Redesigning a nanobody against an anti-sigma factor antagonist

The target was an anti-sigma factor antagonist from Herbidospora, possibly a single domain of the protein. The site lay mainly on helices and combined hydrophobic side chains with a few charged ones. All structures and binding outcomes described here came from computation, and none was measured in an assay.

Target sequence: MKTRLHISSRREGGIGVLAPEGEIDAVTRSILAAALSEALAAPGTRLILDLSGVTFLDSGGLGTISDQHRAARENGGMLSVYGGDPRRTRVLWLTGMADWLPVHPDLTTALAAIRER

Starting nanobody: QVQLVESGGGLVRPGGSLRLSCAASGSTSGIVRMGWYRQAPGKQRELVARINIFGLIKYADSVKGRFTISRDNAKNAVYLQMNSLKPEDTAVYYCNAIQMGPVDPDYWGQGTQVTVSS

Predicted complex (target, then binder):
Amino acid sequence: MKTRLHISSRREGGIGVLAPEGEIDAVTRSILAAALSEALAAPGTRLILDLSGVTFLDSGGLGTISDQHRAARENGGMLSVYGGDPRRTRVLWLTGMADWLPVHPDLTTALAAIRER
Amino acid sequence: QVQLVESGGGLVRPGGSLRLSCAASGSTSGIVRMGWYRQAPGKQRELVARINIFGLIKYADSVKGRFTISRDNAKNAVYLQMNSLKPEDTAVYYCNAIQMGPVDPDYWGQGTQVTVSS
Repeated sequence: MKTRLHISSRREGGIGVLAPEGEIDAVTRSILAAALSEALAAPGTRLILDLSGVTFLDSGGLGTISDQHRAARENGGMLSVYGGDPRRTRVLWLTGMADWLPVHPDLTTALAAIRER
Repeated sequence: QVQLVESGGGLVRPGGSLRLSCAASGSTSGIVRMGWYRQAPGKQRELVARINIFGLIKYADSVKGRFTISRDNAKNAVYLQMNSLKPEDTAVYYCNAIQMGPVDPDYWGQGTQVTVSS
């Protein structure tokens, strides 16, 4: 059985990066939710979500990201986002989520912002 | 296509209240944000308040604490309660909706006049 979403992790200068690849929709968003929850479990954790491999993001998937960002802030941590093709992650922009969710154009910018907290 | 029908504008004294309503009709699937903008004579259109499908709200600084936006998802409607109105709130108020899908995602109502004067 082939999973339409795979999530890898790496570290960039001591900061964790989660990199989903594939589609985030009703079938797969629980996979993303579990990965984010695990990565952000420790209080004060700062994490980057790399959307560059995401081929589709629906509103429910964005809701999952928004919920995890809120939970991270309440636990003294931070969730930042970078990457993503505007055509494949349009919901991020059309909802105006950048007013609440730190969205960066590239990894360098995301790292600089997360380190200055 | 999305059609936006506004109501509730009018003339009111300073310190008074008005409630604006905007209902979306037609092909309303995929609306992800609704809100209110205003334009006074000689000025650019400016944000008043907006709310997205997650319930996240942004207000212009000039109206914060006096205006309240709310949403009825079942009716695809958005409301603006305007309290403690001032002469500088005088403007045409426009409903806006953003729909996921179309190349041009913006829809606008025809506007409703709000006039605050003695």

Residues were numbered sequentially along each chain, not by an antibody scheme. At the outset, the binder's F54 lay against target S59, L62, G63, T95 and M97, and its L56 against target M97 and W100. Binder R50 and K58 formed salt bridges with target D99, while CDR1 and CDR3 gathered around target L94. Each design was built on the current lead, initially this nanobody, and compared with it. All replacements were in the binder.

With L56->A/G101->N/D106->E, the predicted interface was far worse than the current lead's. No reliable binding pose emerged. Alanine removed most of the side chain that had met target M97 and W100, a plausible cost because the other two positions had made little or no contact.

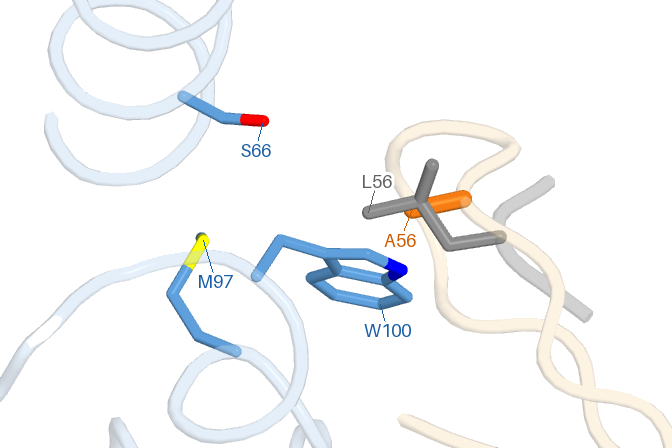
L56->A near target S66, M97 and W100, with the old side chain in gray, the new in orange and target residues in blue. Only one of the repeated predictions is pictured each time, with dashes for its possible hydrogen bonds; the discussion ignores those that don't recur across predictions.

Given F54->Y/L56->I/I98->V, the complex was expected to be much less stable. The model could not place the binder with confidence. Though conservative, these replacements altered three hydrophobic contacts at once, including that of binder I98 with target L94, so none could be blamed alone.

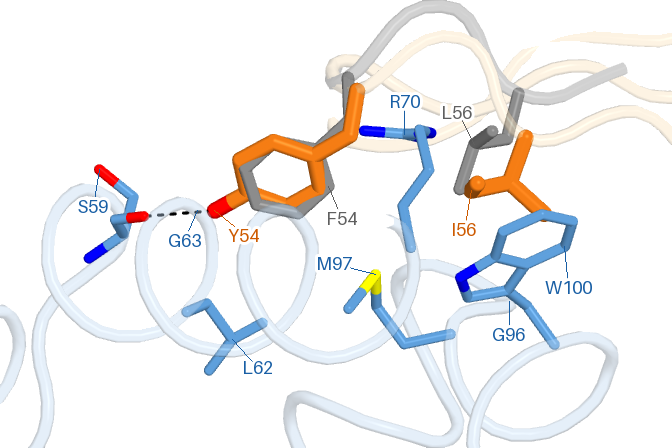
F54->Y and L56->I near target L62, G63, M97 and W100.

The replacements I53->N/L56->F/P102->Q weakened the modelled complex. The new phenylalanine kept target M97 and W100 and reached R70, while binder position 53 stayed marginal. However, binder position 102 lost its backbone hydrogen bond to target R90, and binder M100 no longer rested on that arginine. These losses may have outweighed the added contacts.

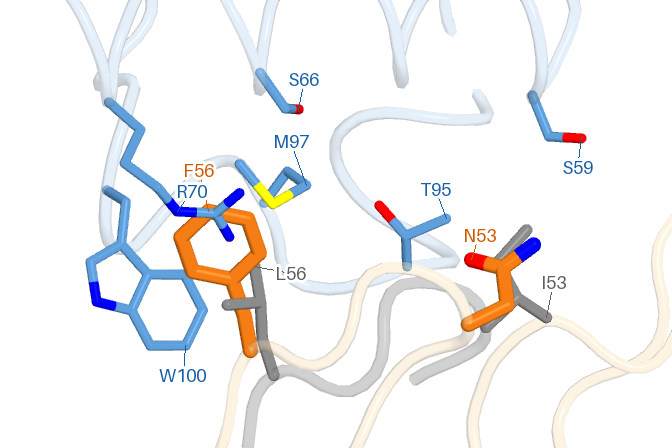
L56->F and I53->N near target S59, R70, T95, M97 and W100.

With I53->H in place, the target was predicted to be engaged far less well. The isoleucine had only grazed target S59 and T95, so its contacts did not explain why the variant lacked a dependable pose.

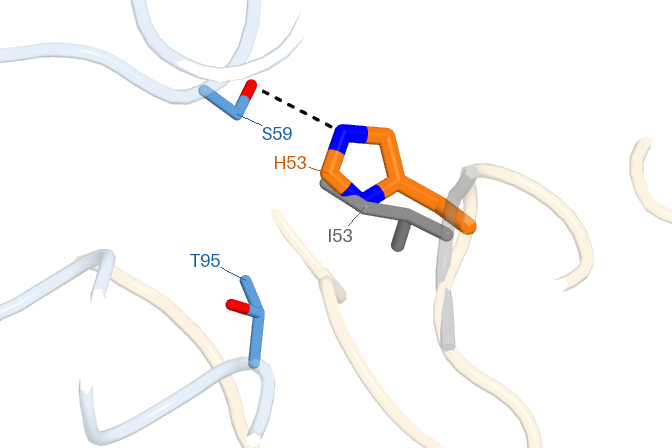
I53->H beside target S59 and T95.

Next to the current lead, V32->I/M100->V/G101->P was predicted to bind far worse. Its position on the target was uncertain. Binder V32 had touched target L94 and T95, and binder M100 had spanned target R90, V91 and L94. Valine may have lacked methionine's reach, or proline may have constrained CDR3.

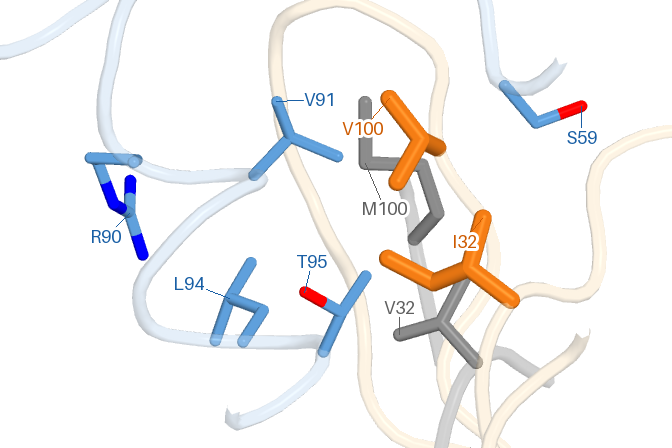
V32->I and M100->V near target R90, V91, L94 and T95.

For R50->E/P105->G, the computed interface was better, and this design became the current lead. Locally, both changes looked costly: a salt bridge with target D99 became a meeting of like charges, and binder position 105 left target L94. Elsewhere, binder R33 gained a hydrogen bond to the backbone of target L94, G101 took over P102's backbone bond to target R90, and D104 settled against that arginine. Glycine may have let CDR3 rearrange, although neither replacement was tested alone.

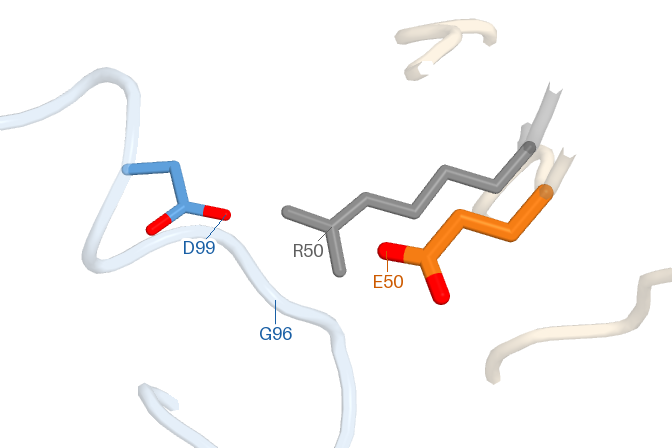
R50->E near target G96 and D99.

Once the binder acquired N52->H/D104->L, the complex was expected to be far less stable. No convincing pose was found. Binder N52 had hydrogen-bonded to the backbone of target T95, and D104 had formed a salt bridge with target R90. Histidine changed the geometry of the first interaction, and leucine could not supply the second.

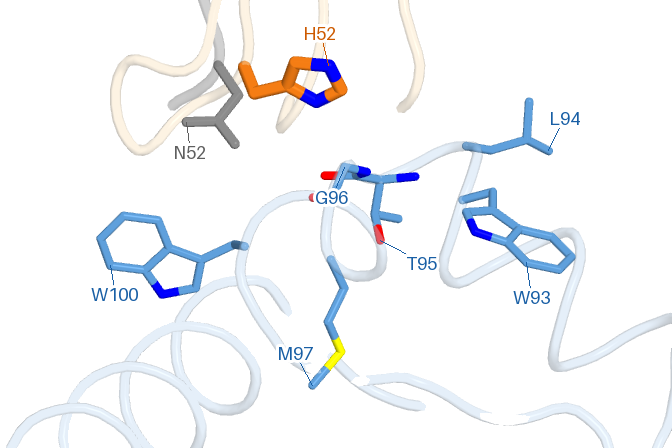
N52->H near target L94, T95, G96 and M97.

The combination F54->G/I57->Y/K58->I greatly weakened the predicted complex. The binder had no well-defined placement. Glycine removed the ring lying on target L62, G63, T95 and M97, and isoleucine removed the charge paired with target D99. Either could have mattered, whereas binder I57 had only brushed target W100.

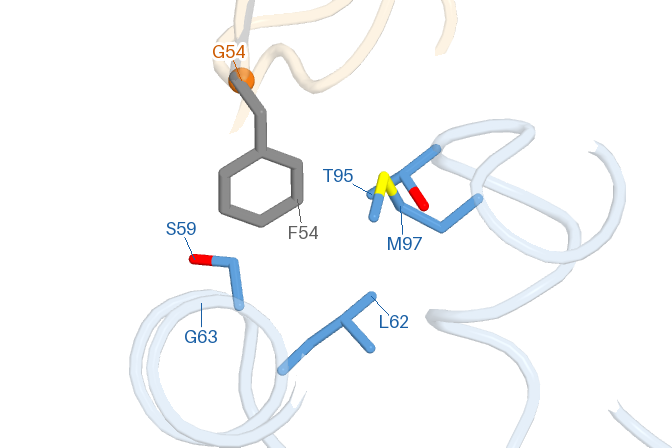
F54->G, superimposed on the earlier pose, near target L62, G63, T95 and M97.

With F54->M/I98->V, modelled engagement of the target was much poorer. The pose was again unresolved. Methionine replaced a flat ring with a flexible chain, and valine shortened the side chain meeting target L94. Both designs containing I98->V had fared badly, but each also changed binder position 54.

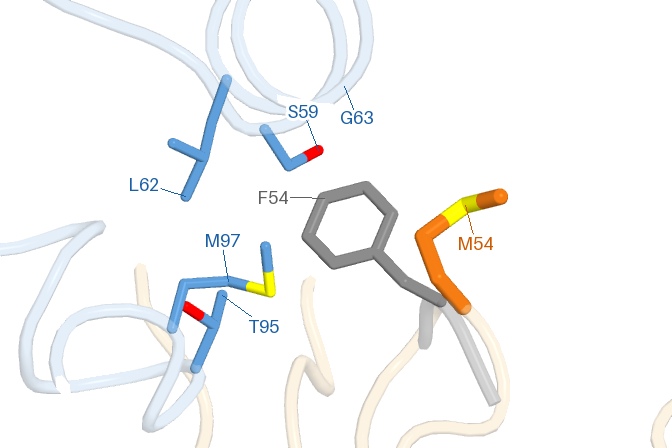
F54->M, superimposed on the earlier pose, near target L62, G63, T95 and M97.

Compared with the current lead, L56->T was predicted to bind far worse. It yielded no trustworthy pose. This single replacement suggested that a short, branched side chain could not substitute for leucine against target M97 and W100.

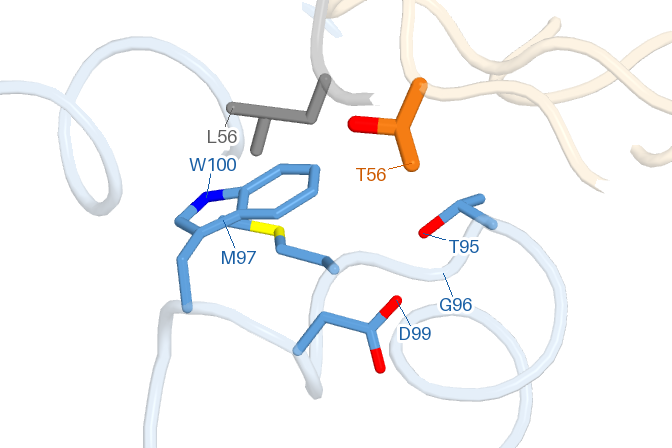
L56->T near target M97, D99 and W100.

For F54->E, the predicted interface improved, making this the current lead. Glutamate kept target L62 and M97, gave up G63 and T95, and approached the like charge of target D67. Meanwhile, binder N52 and I53 settled onto target T95, and binder E50 was no longer close to target D99. A small shift of CDR2 may therefore have mattered more than the new charge.

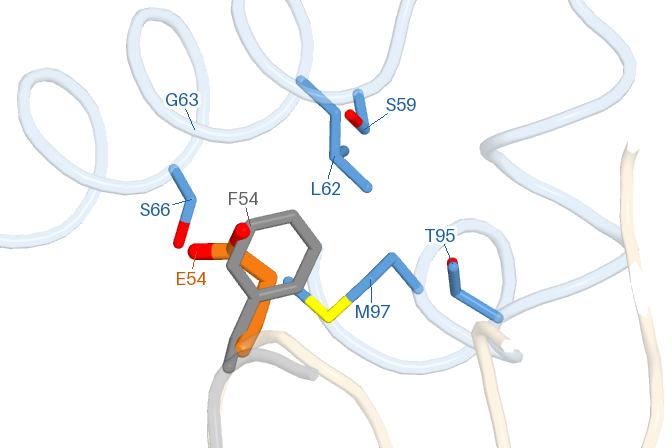
F54->E near target L62, G63, T95 and M97.

Given R33->K/E54->Y/L56->Q, the complex was expected to lose much of its stability. No pose could be assigned confidently. Lysine may have failed to reproduce binder R33's hydrogen bond to the backbone of target L94, but both CDR2 side chains facing target M97 had changed too.

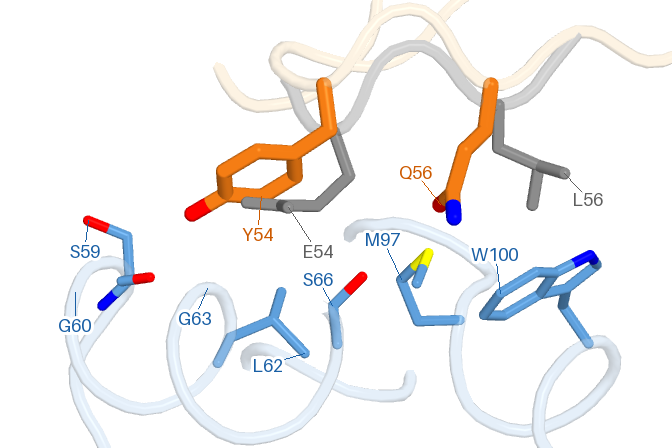
E54->Y and L56->Q, superimposed on the earlier pose, near target L62, G63, M97 and W100.

The pair R33->K/L56->Q sharply weakened the modelled complex. It also lacked a reliable pose, so the preceding loss had not required tyrosine. The altered link to target L94 and the more polar side chain against target M97 and W100 both remained possible causes.

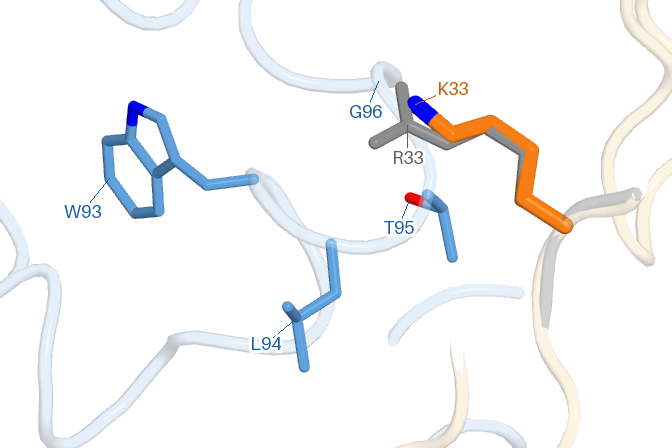
R33->K, superimposed on the earlier pose, near target W93, L94, T95 and G96.

With E50->Y/E54->Y/L56->Q, the target was predicted to be engaged better, and the design became the current lead. Binder E50 had made no steady contact, but Y50 hydrogen-bonded to target D99, W100 and the backbone of G96. Binder Y54 covered target L62, G63, T95 and M97 and bonded to the backbone of S59. Binder Q56 kept leucine's partners, probably through its comparable length. The same Y54 and Q56 had fared badly alongside R33->K, which pointed to the new Y50, the retained R33, or both, although R33 lost its bond to target L94 here.

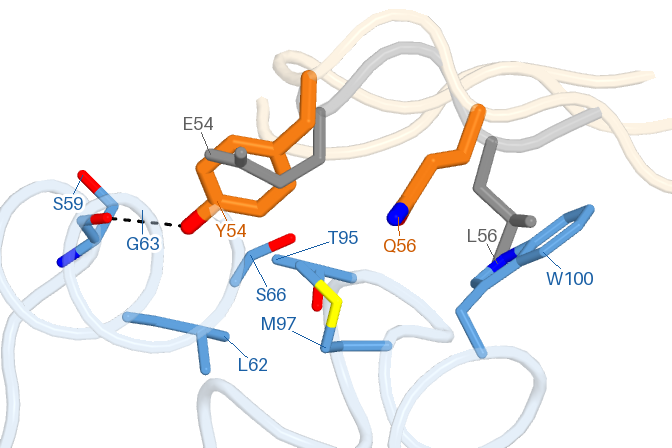
E54->Y and L56->Q near target S59, L62, G63, M97 and W100.

Next to the current lead, I98->L/D104->V was predicted to bind worse. Leucine scarcely reached target L94, which isoleucine had rested on. Valine touched target R90 and L94 but gave up the salt bridge to R90, and its nonpolar contacts apparently did not compensate.

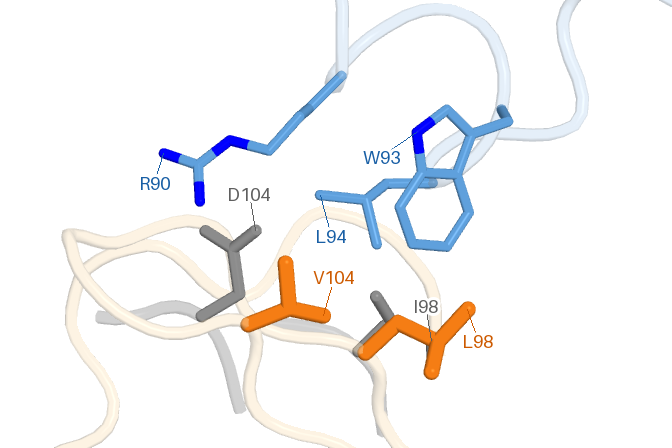
D104->V and I98->L near target R90, W93 and L94.

For Y50->R/Y54->F/Q56->F, the computed interface was far worse. Both phenylalanines preserved the packing, and arginine restored a salt bridge with target D99. However, the hydrogen bonds from both tyrosines disappeared, suggesting that packing and charge pairing could not replace them.

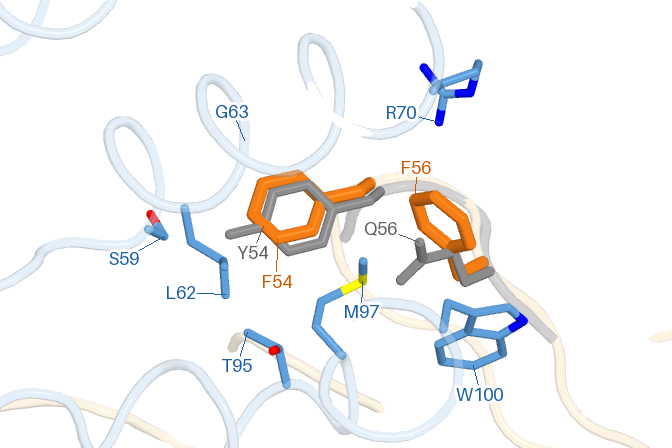
Y54->F and Q56->F near target S59, L62, M97 and W100.

The best design overall carried R50->Y/F54->Y/L56->Q/P105->G. It had a confidently modelled interface and was predicted to bind far better than the starting nanobody.

Final sequence: QVQLVESGGGLVRPGGSLRLSCAASGSTSGIVRMGWYRQAPGKQRELVAYINIYGQIKYADSVKGRFTISRDNAKNAVYLQMNSLKPEDTAVYYCNAIQMGPVDGDYWGQGTQVTVSS

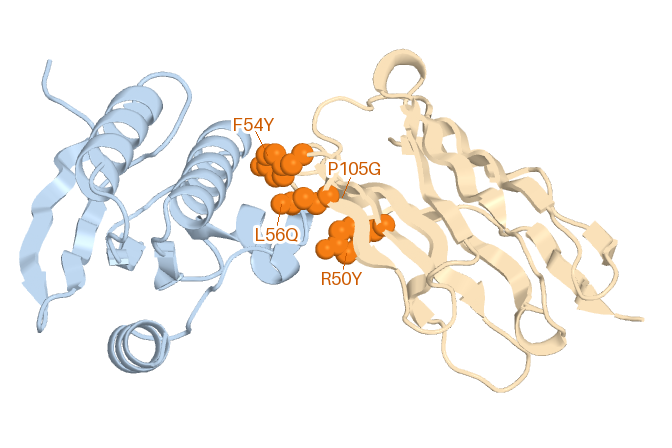
The final complex, with the target in pale blue, the binder in pale orange and side chains differing from the start as orange spheres.

The predictions favored a CDR2 that combined packing with hydrogen bonds. This meant binder Y50 toward target G96, D99 and W100, N52 on the backbone of target T95, and K58 paired with target D99. Tyrosine at binder position 54 covered the patch around target L62 and M97, although glutamate showed that a ring was not essential. Position 56 suited leucine or, in the best design's setting, glutamine against target M97 and W100. Around target L94, the favored designs kept the binder's hydrophobic V32, I98 and M100. They held target R90 through the backbone of binder G101 and the acidic D104, with glycine nearby at 105.

The predictions disfavored histidine at binder position 53 and threonine at 56, each tested alone. Less certainly, because they came in combinations, they argued against R33->K, replacing N52 or I98, and removing the charge of K58 or D104.